Client: The target is a thioredoxin family protein from Microbacteriaceae.

Its sequence is: MRVEILHIEDCANWEEAALRVRTALAVTGHEDATIIITTLRTQEDAARVAFAGSPTITVDGQDLFPTDGGTTDLACRIYFTPSGLAGLPTVGQLTEAIGHRRIGGARVGGATS

The starting minibinder is: NLILAMIKGLRRLAKIILKMGGLTKKEAERMLEGFYEQMQNDIVKFAKKKKLSKKEKKKLKKELKKDFKKTMKDMLKAMDAMN

The two are predicted to dock like this:
């Protein structure tokens, strides 16, 4: 599992994002997952990745919180959290999203009834 | 540039609020203001990390506040036009 945090150069939140991601990976049994921090400096940089505003968190190259509006604009990201709008997802949101993607892969290699 | 990214984020949020529909003016105000306040906190964190002077921090906060007020005004005006 490859986790990437995509952020703009002056992002105030990427360190906190990394802490929350690390916590969520530990809770979901992915403590050894790689976290990669990638700084985006241009719209061209943003166009090469699944960016939806800073910070964006991807798992295996795909946005963990797919939205109706990806963007190549170097803009702050908006997350809808239980306590309101925020610049970061909660640890609970990260935990659910990571667990949802990976639980099937960790249990079996094929179909069972 | 942090402030430019924040301004773009606020303007994107205002457009999302308008497209959603079904919100009262008060609800729309609270959403935009809540995100703006988090951005003000982010400026404080950024200023501490970069060891910016008090004056530099105040300038950044003032720049964001100016755009927030304009974005709020424009959003509420657009909401009135939709009623």
């Amino acid at each position: 599992m490859r986790v990437e945090i995509l952020h703009i150069e002056d992002c105030a939140n990427w360190e906190e994002a990394a802490l929350r991601v690390r916590t969520a990976l530990a809770v979901t049994g992915h403590e050894d997952a790689t976290i990669i921090i990638t700084t985006l400096r241009t719209q061209e940089d943003a166009a090469r990745v699944a960016f939806a505003g800073s910070p964006t968190i991807t798992v295996d190259g795909q946005d963990l919180f797919p939205t109706d509006g990806g963007t190549t604009d170097l803009a702050c990201r908006i997350y809808f959290t239980p306590s309101g709008l925020a610049g970061l997802p909660t640890v609970g949101q990260l935990t659910e999203a990571i667990g949802h993607r990976r639980i099937g892969g960790a249990r079996v290699g094929g179909a069972t009834s | 540039n942090l402030i430019l990214a924040m301004i773009k984020g606020l303007r994107r949020l205002a457009k999302i609020i308008l497209k959603m529909g079904g919100l009262t003016k008060k609800e729309a105000e609270r959403m935009l203001e809540g995100f703006y306040e988090q951005m003000q906190n982010d400026i404080v964190k950024f200023a501490k990390k970069k060891k910016l002077s008090k004056k530099e921090k105040k300038k950044l906060k003032k720049e964001l506040k100016k755009d927030f007020k304009k974005t709020m005004k424009d959003m509420l005006k657009a909401m009135d036009a939709m009623n």

Consultant: Every structure and outcome here comes from computational prediction, not from laboratory measurement.

Client: What does K8S+D42I do? The binder's K8 rests against target A75, while its D42 touches target A12 and hydrogen-bonds to N13.

Consultant: The modelled interaction gets weaker, so the starting design remains the baseline. The mutant has no reliable placement on the target. Serine may be too short to replace lysine's packing, and isoleucine's side chain cannot hydrogen-bond, but the two effects can't be separated.

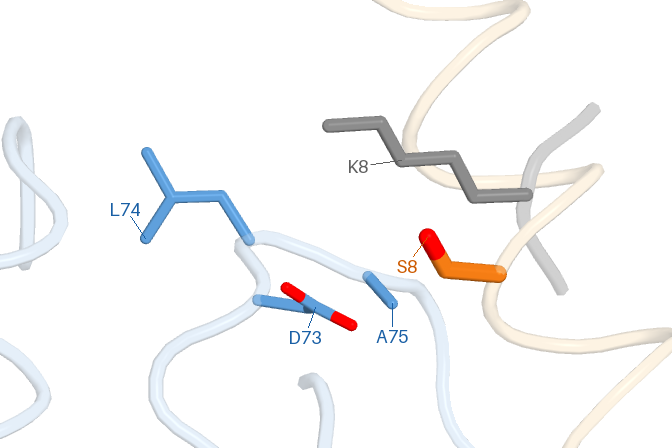
K8S near target D73, L74 and A75, with the old side chain gray, the new one orange and target residues blue. Throughout, dashed lines are the polar contacts of just the one model drawn; only those that persist from model to model count as bonds in the text.

Client: And L2Y+G9A, in the binder's first helix? L2 only grazes target D10, and G9 grazes target A75, C76 and I78.

Consultant: This is a better predicted binder and becomes the baseline. Y2 lies against target loop residues D10, C11, A12 and C76, and hydrogen-bonds to the A12 backbone. Binder A9 meets target C76, and binder K50 gains a salt bridge to target D10. Both larger side chains plausibly fill unused space, though neither can be credited alone.

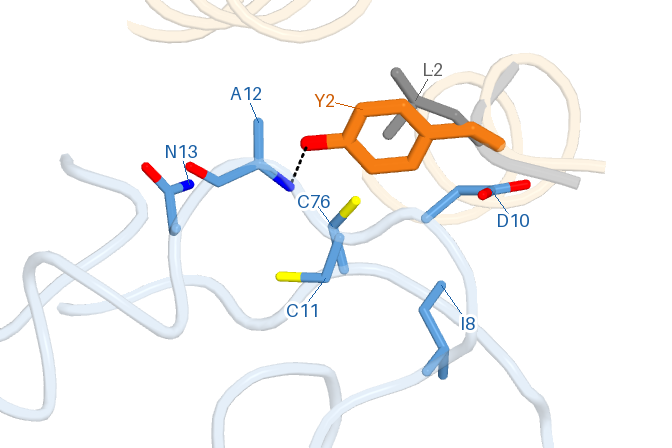
L2Y with target D10, C11, A12 and C76.

Client: In the second helix, M31 sits against target L85. How does M31V fare?

Consultant: It makes a poorer predicted binder, so methionine stays. Valine still contacts target L85, so the contacts alone don't explain the drop. A short, branched side chain may fit less snugly or suit the helix less well.

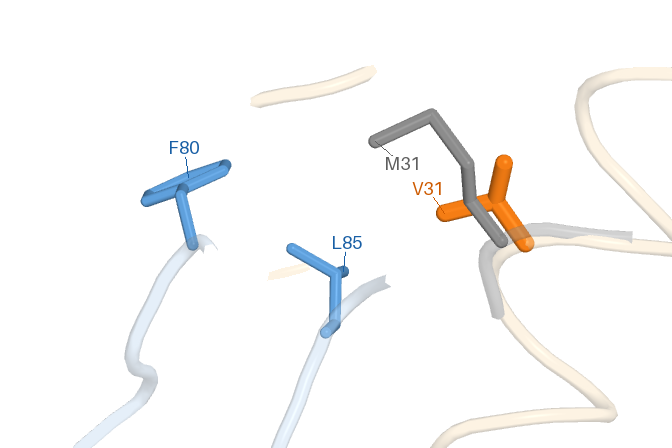
M31V beside target F80 and L85.

Client: What about Y2T+R12F+K45V? Y2 has its packing and backbone hydrogen bond, R12 skims target G69 to T71, and K45 now just brushes target A12 and N13.

Consultant: The modelled interaction gets much weaker, and the baseline stands. No dependable arrangement of the complex emerges. Threonine's inability to match tyrosine's reach is a likely factor, but the other mutations could contribute.

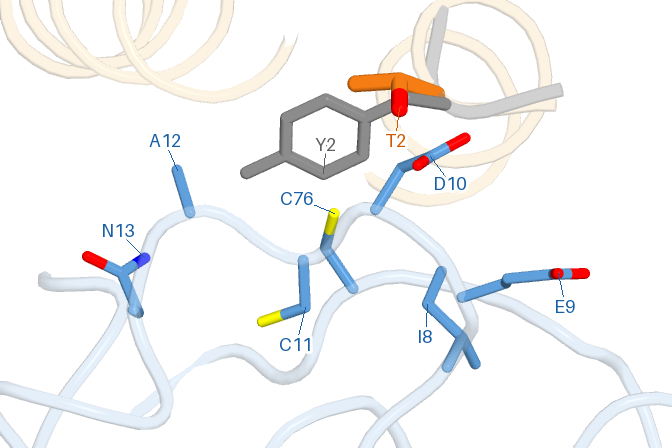
Y2T laid onto the baseline's pose, with target D10, C11, A12 and C76.

Client: Does R12N alone matter, given that arginine's light contact with target G69 to T71?

Consultant: Predicted binding is essentially unchanged, and the baseline keeps R12. The asparagine only grazes target A75, which suggests that neither side chain contributes much in this setting.

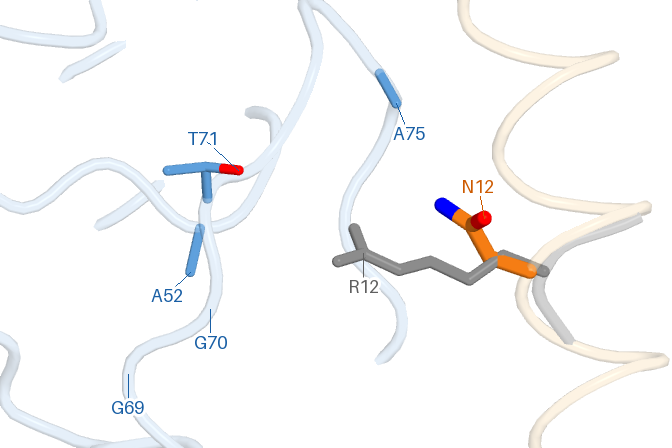
R12N near target G69, G70, T71 and A75.

Client: In this baseline, Q38 in the second helix touches target A86 and hydrogen-bonds to the L85 backbone. What happens with Q38V?

Consultant: The modelled interaction gets stronger, and V38 is carried forward. Yet valine loses the hydrogen bond and only brushes target L85 and G87, so the contacts don't account for the gain. Perhaps a compact nonpolar residue lets its neighbours settle more easily against this loop.

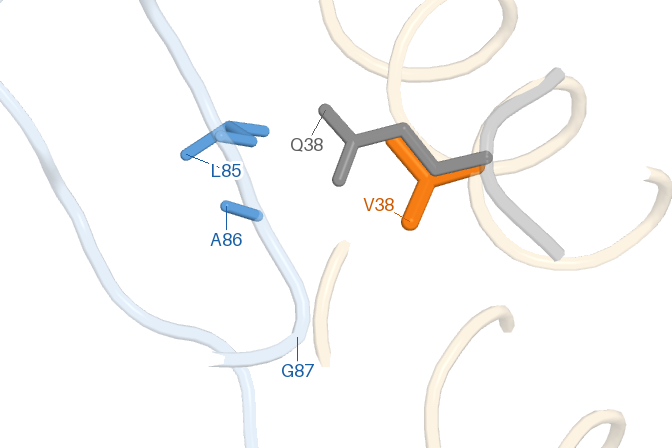
Q38V with target L85, A86 and G87.

Client: How about Y2F+K62E? Y2 still lies against target D10 to A12 and C76, while K62, in the third helix, has no lasting contact.

Consultant: That mutant is a far poorer predicted binder and is dropped. Phenylalanine keeps contact with target D10 and A12, but loses the backbone hydrogen bond and the packing against C11 and C76. Tyrosine's hydroxyl probably holds the ring in place, although an effect of the charge reversal at binder position 62 can't be excluded.

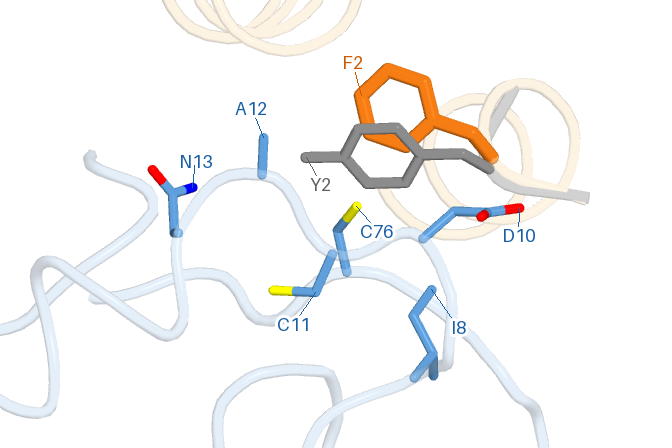
Y2F among target D10, C11, A12 and C76.

Client: A5, in the first helix, touches target A75, and its backbone hydrogen-bonds to the backbone of target C76. What does A5T do?

Consultant: It weakens the modelled interaction sharply, so alanine stays. The mutant's position on the target is uncertain. With the two backbones so close, there is probably little room for a branched side chain.

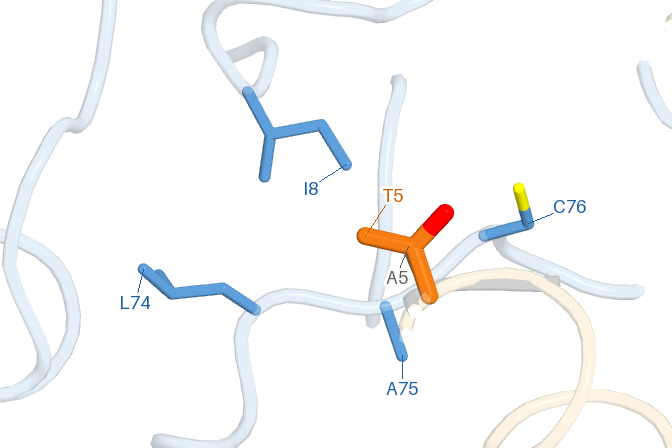
A5T beside target I8, L74, A75 and C76.

Client: And A5S, at that same contact with target A75 and C76?

Consultant: Serine gives a poorer predicted binder and isn't kept. It preserves both contacts and even adds a hydrogen bond to the target's L74 backbone. One possible reason is that this bond doesn't repay the cost of taking a hydroxyl out of water and into a tight space.

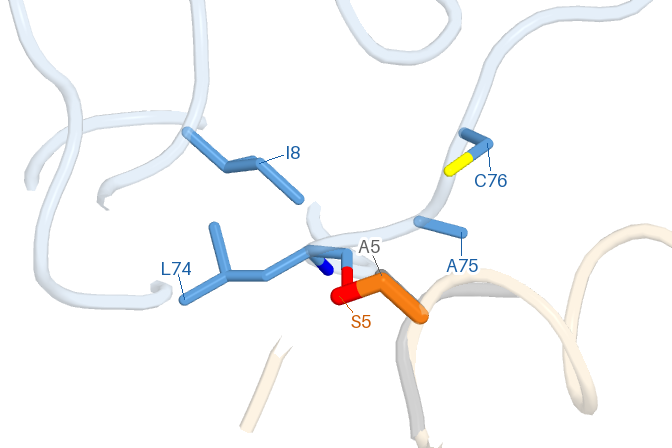
A5S with target I8, L74, A75 and C76.

Client: One helical turn along, K8 also leans on target A75. What comes of K8W?

Consultant: The modelled interaction holds about level, and K8 remains. Tryptophan spreads across target D73, L74 and A75. The position seems to have room for bulk, but covering more of this loop brings no evident benefit.

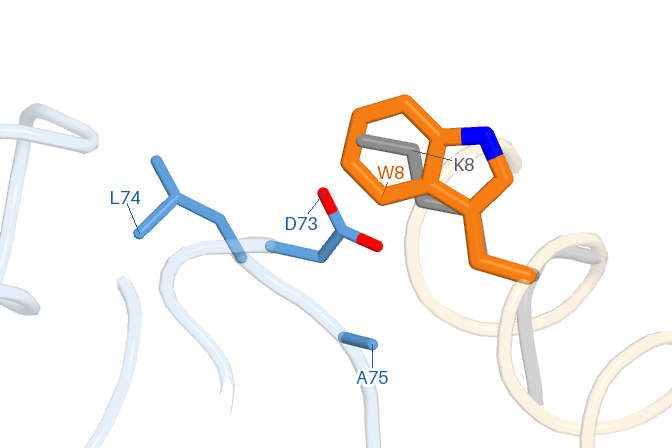
K8W alongside target D73, L74 and A75.

Client: What about A5L, replacing the alanine next to target A75 and C76?

Consultant: The result is a much poorer predicted binder, leaving the baseline as it is. The complex can't be modelled with confidence. Together with threonine and serine, leucine suggests that this close approach tolerates little beyond alanine's methyl group.

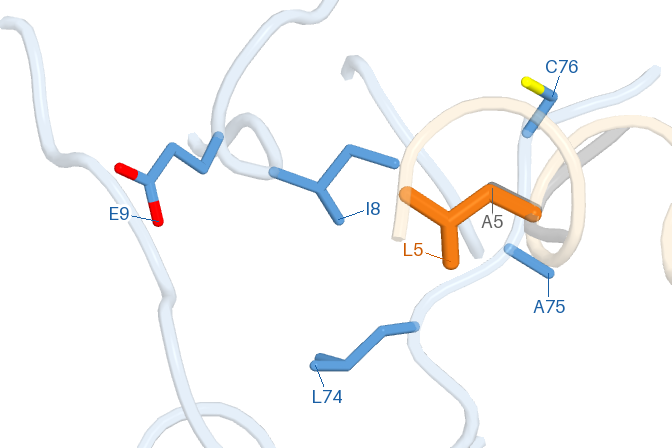
A5L laid onto the baseline's pose, near target I8, L74, A75 and C76.

Client: How does Y2M+R12N compare? Y2 packs into its site and bonds to the target's A12 backbone, while R12 now skims target A52 and T71.

Consultant: The modelled interaction weakens, and neither mutation is kept. Methionine only grazes target D10, the asparagine has no persistent partner, and binder K50 loses its salt bridge to target D10. Since R12N alone is neutral in an earlier baseline, losing tyrosine is the likelier cause.

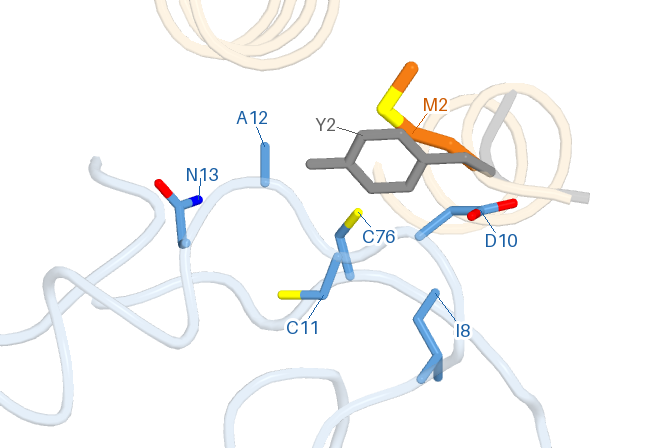
Y2M with target D10, C11, A12 and C76.

Client: And L13A+D42N? The binder's L13, in the first helix, rests on target I78 and L85, and its D42 hydrogen-bonds to target N13.

Consultant: There is no appreciable change in predicted binding, so the baseline stays. N42 keeps the hydrogen bond, suggesting that it needs no negative charge. The alanine hardly reaches target I78 and L85, but binder M6, R12 and I16 gain contacts with target C76, I78 and F80, respectively. These may offset the lost leucine packing.

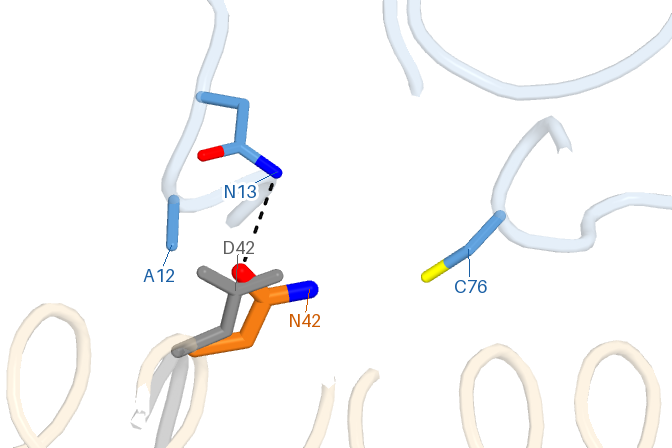
D42N near target A12, N13 and C76.

Client: What about M31K+F46W, both in the second helix? M31 contacts target L85, and F46 lies against target D10.

Consultant: The modelled interaction becomes far weaker, and the pair is discarded. Tryptophan still covers target D10 and adds a hydrogen bond to its backbone, while lysine scarcely meets target L85. Placing a charge beside that hydrophobic residue is a plausible cause, though tryptophan's bulk could also cost something.

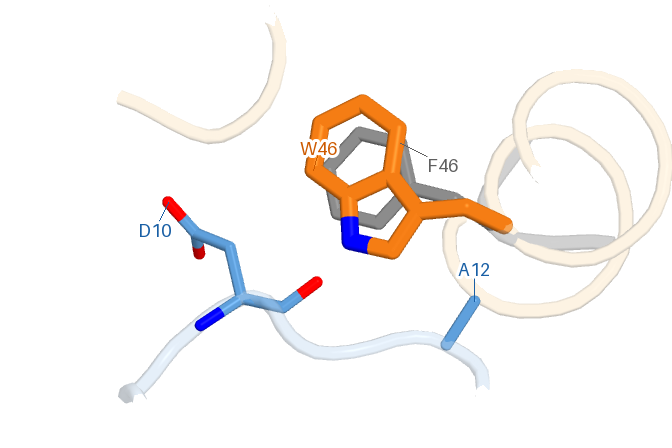
F46W beside target D10 and A12.

Client: How does N1S+L13A+K19R do? L13 sits on target I78 and L85. Neither N1, at the binder's tip, nor K19, in its first helix, has a stable contact.

Consultant: It is a better predicted binder, and all three mutations enter the baseline. S1 has no regular partner, R19 brushes target D68, and the alanine grazes target I78 and L85. Meanwhile, binder R12, I16 and I17 now pack against target I78, F80 and L85, respectively. The R12 and I16 contacts appear in both mutants containing L13A, so the smaller residue may let the helix settle onto this hydrophobic patch. Still, L13A+D42N is neutral, and no single mutation can claim the gain.

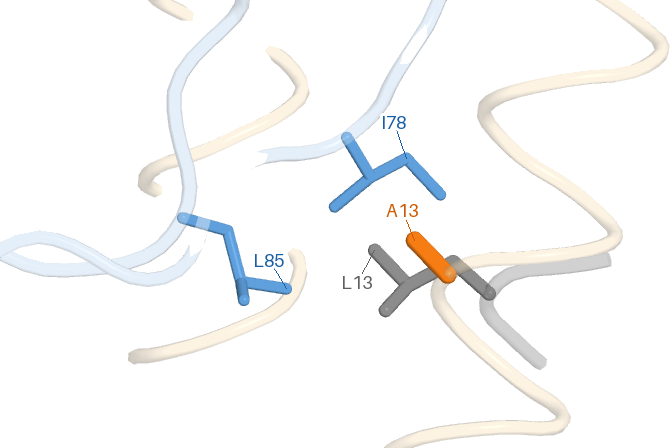
L13A with target I78 and L85.

Client: What happens with Y2F+M31Y+K50Q? Y2 has its usual packing and bond to target A12, M31 touches target L85, and K50 forms a salt bridge with target D10.

Consultant: The modelled interaction gets much weaker, so none is carried forward. F2 only skims target D10 and A12, Y31 shifts to target F80 and G84, and Q50 makes no lasting contact. Binder K8 and R12 also lose their packing against target D73 and I78, respectively. Both mutants containing Y2F fare badly, which fits a role for the hydroxyl, but neither isolates it.

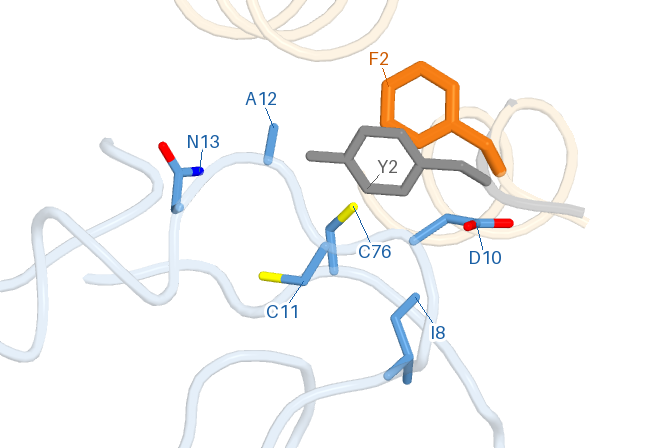
Y2F near target D10, C11, A12 and C76.

Client: And I16V+F46M? I16 rests against target F80, and F46 against target D10.

Consultant: As a predicted binder it is about equal to the baseline, which is retained. Both replacements keep those partners, and binder D42 gains contact with target A12. These positions appear to accept some variation among nonpolar side chains.

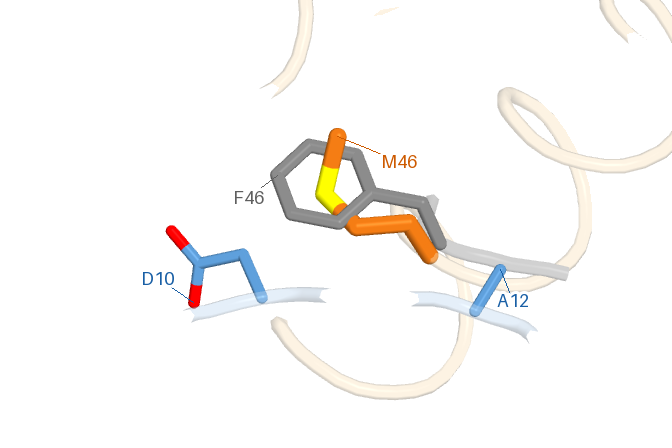
F46M beside target D10 and A12.

Client: What does A5G+R12P+F35R do? A5 adjoins target A75 and C76, R12 touches target I78, and F35, in the second helix, covers target I78, L85 and A86.

Consultant: It yields a far poorer predicted binder and is set aside. There is no trustworthy model of its contacts. Glycine and proline both tend to destabilize helices, and arginine brings a charge to a hydrophobic patch, so any of the three could be responsible.

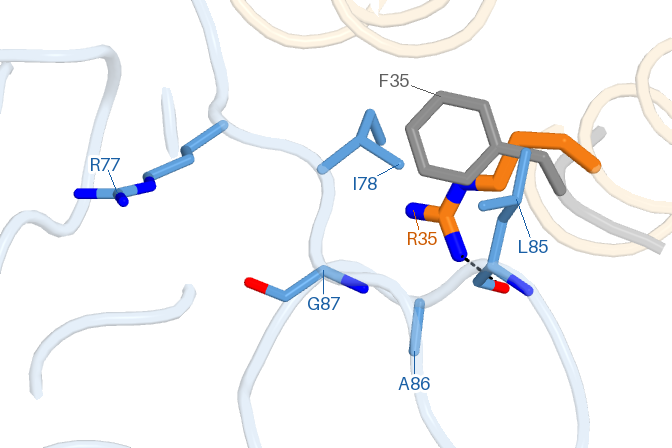
F35R with target R77, I78, L85, A86 and G87.

Client: Which design comes out best overall?

Consultant: The one carrying N1S+L2Y+G9A+L13A+K19R+Q38V. It is a far better predicted binder than the start, with a confidently modelled interface.

Its sequence is: SYILAMIKALRRAAKIILRMGGLTKKEAERMLEGFYEVMQNDIVKFAKKKKLSKKEKKKLKKELKKDFKKTMKDMLKAMDAMN

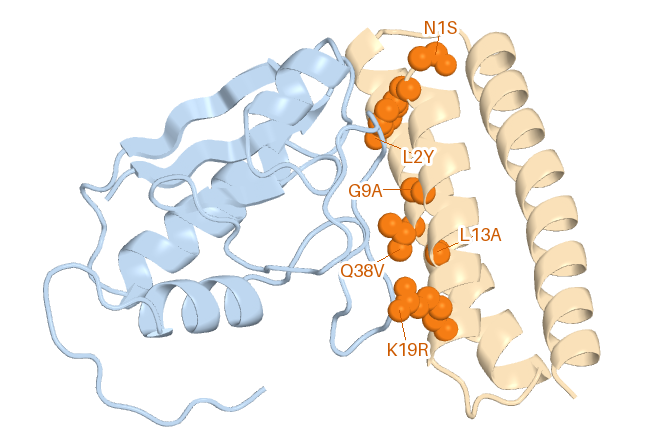
The whole final complex, with the target pale blue, the binder pale orange and side chains that differ from the start as orange spheres.

Client: So what does this target want from a binder?

Consultant: The predictions favor a close fit of the first helix around target C76. That means tyrosine at binder position 2, reaching the target's A12 backbone, and alanine at position 5, where the backbones hydrogen-bond. Alanine at position 9 also packs here, though its benefit is only seen together with tyrosine's.

They also favor nonpolar packing over target I78, F80 and L85, supplied by binder I16, I17, M31 and F35, with help from R12. Nearby, smaller residues can serve well: valine at binder position 38 and, in combination, alanine at 13.

Around these patches, binder K8, K49 and K50 form salt bridges with target D73, E15 and D10, respectively. Binder D42 and K45 hydrogen-bond to target N13, and binder F46 covers target D10. There is some latitude here, as mutants containing K8W, D42N or F46M can hold level.

The clearest things to avoid in the binder are enlarging A5 and shortening M31 to valine. Combined mutations also argue against replacing Y2, putting charges at 31 or 35, or introducing helix breakers. An extra hydrogen bond or a broader contact does not by itself make a better predicted binder.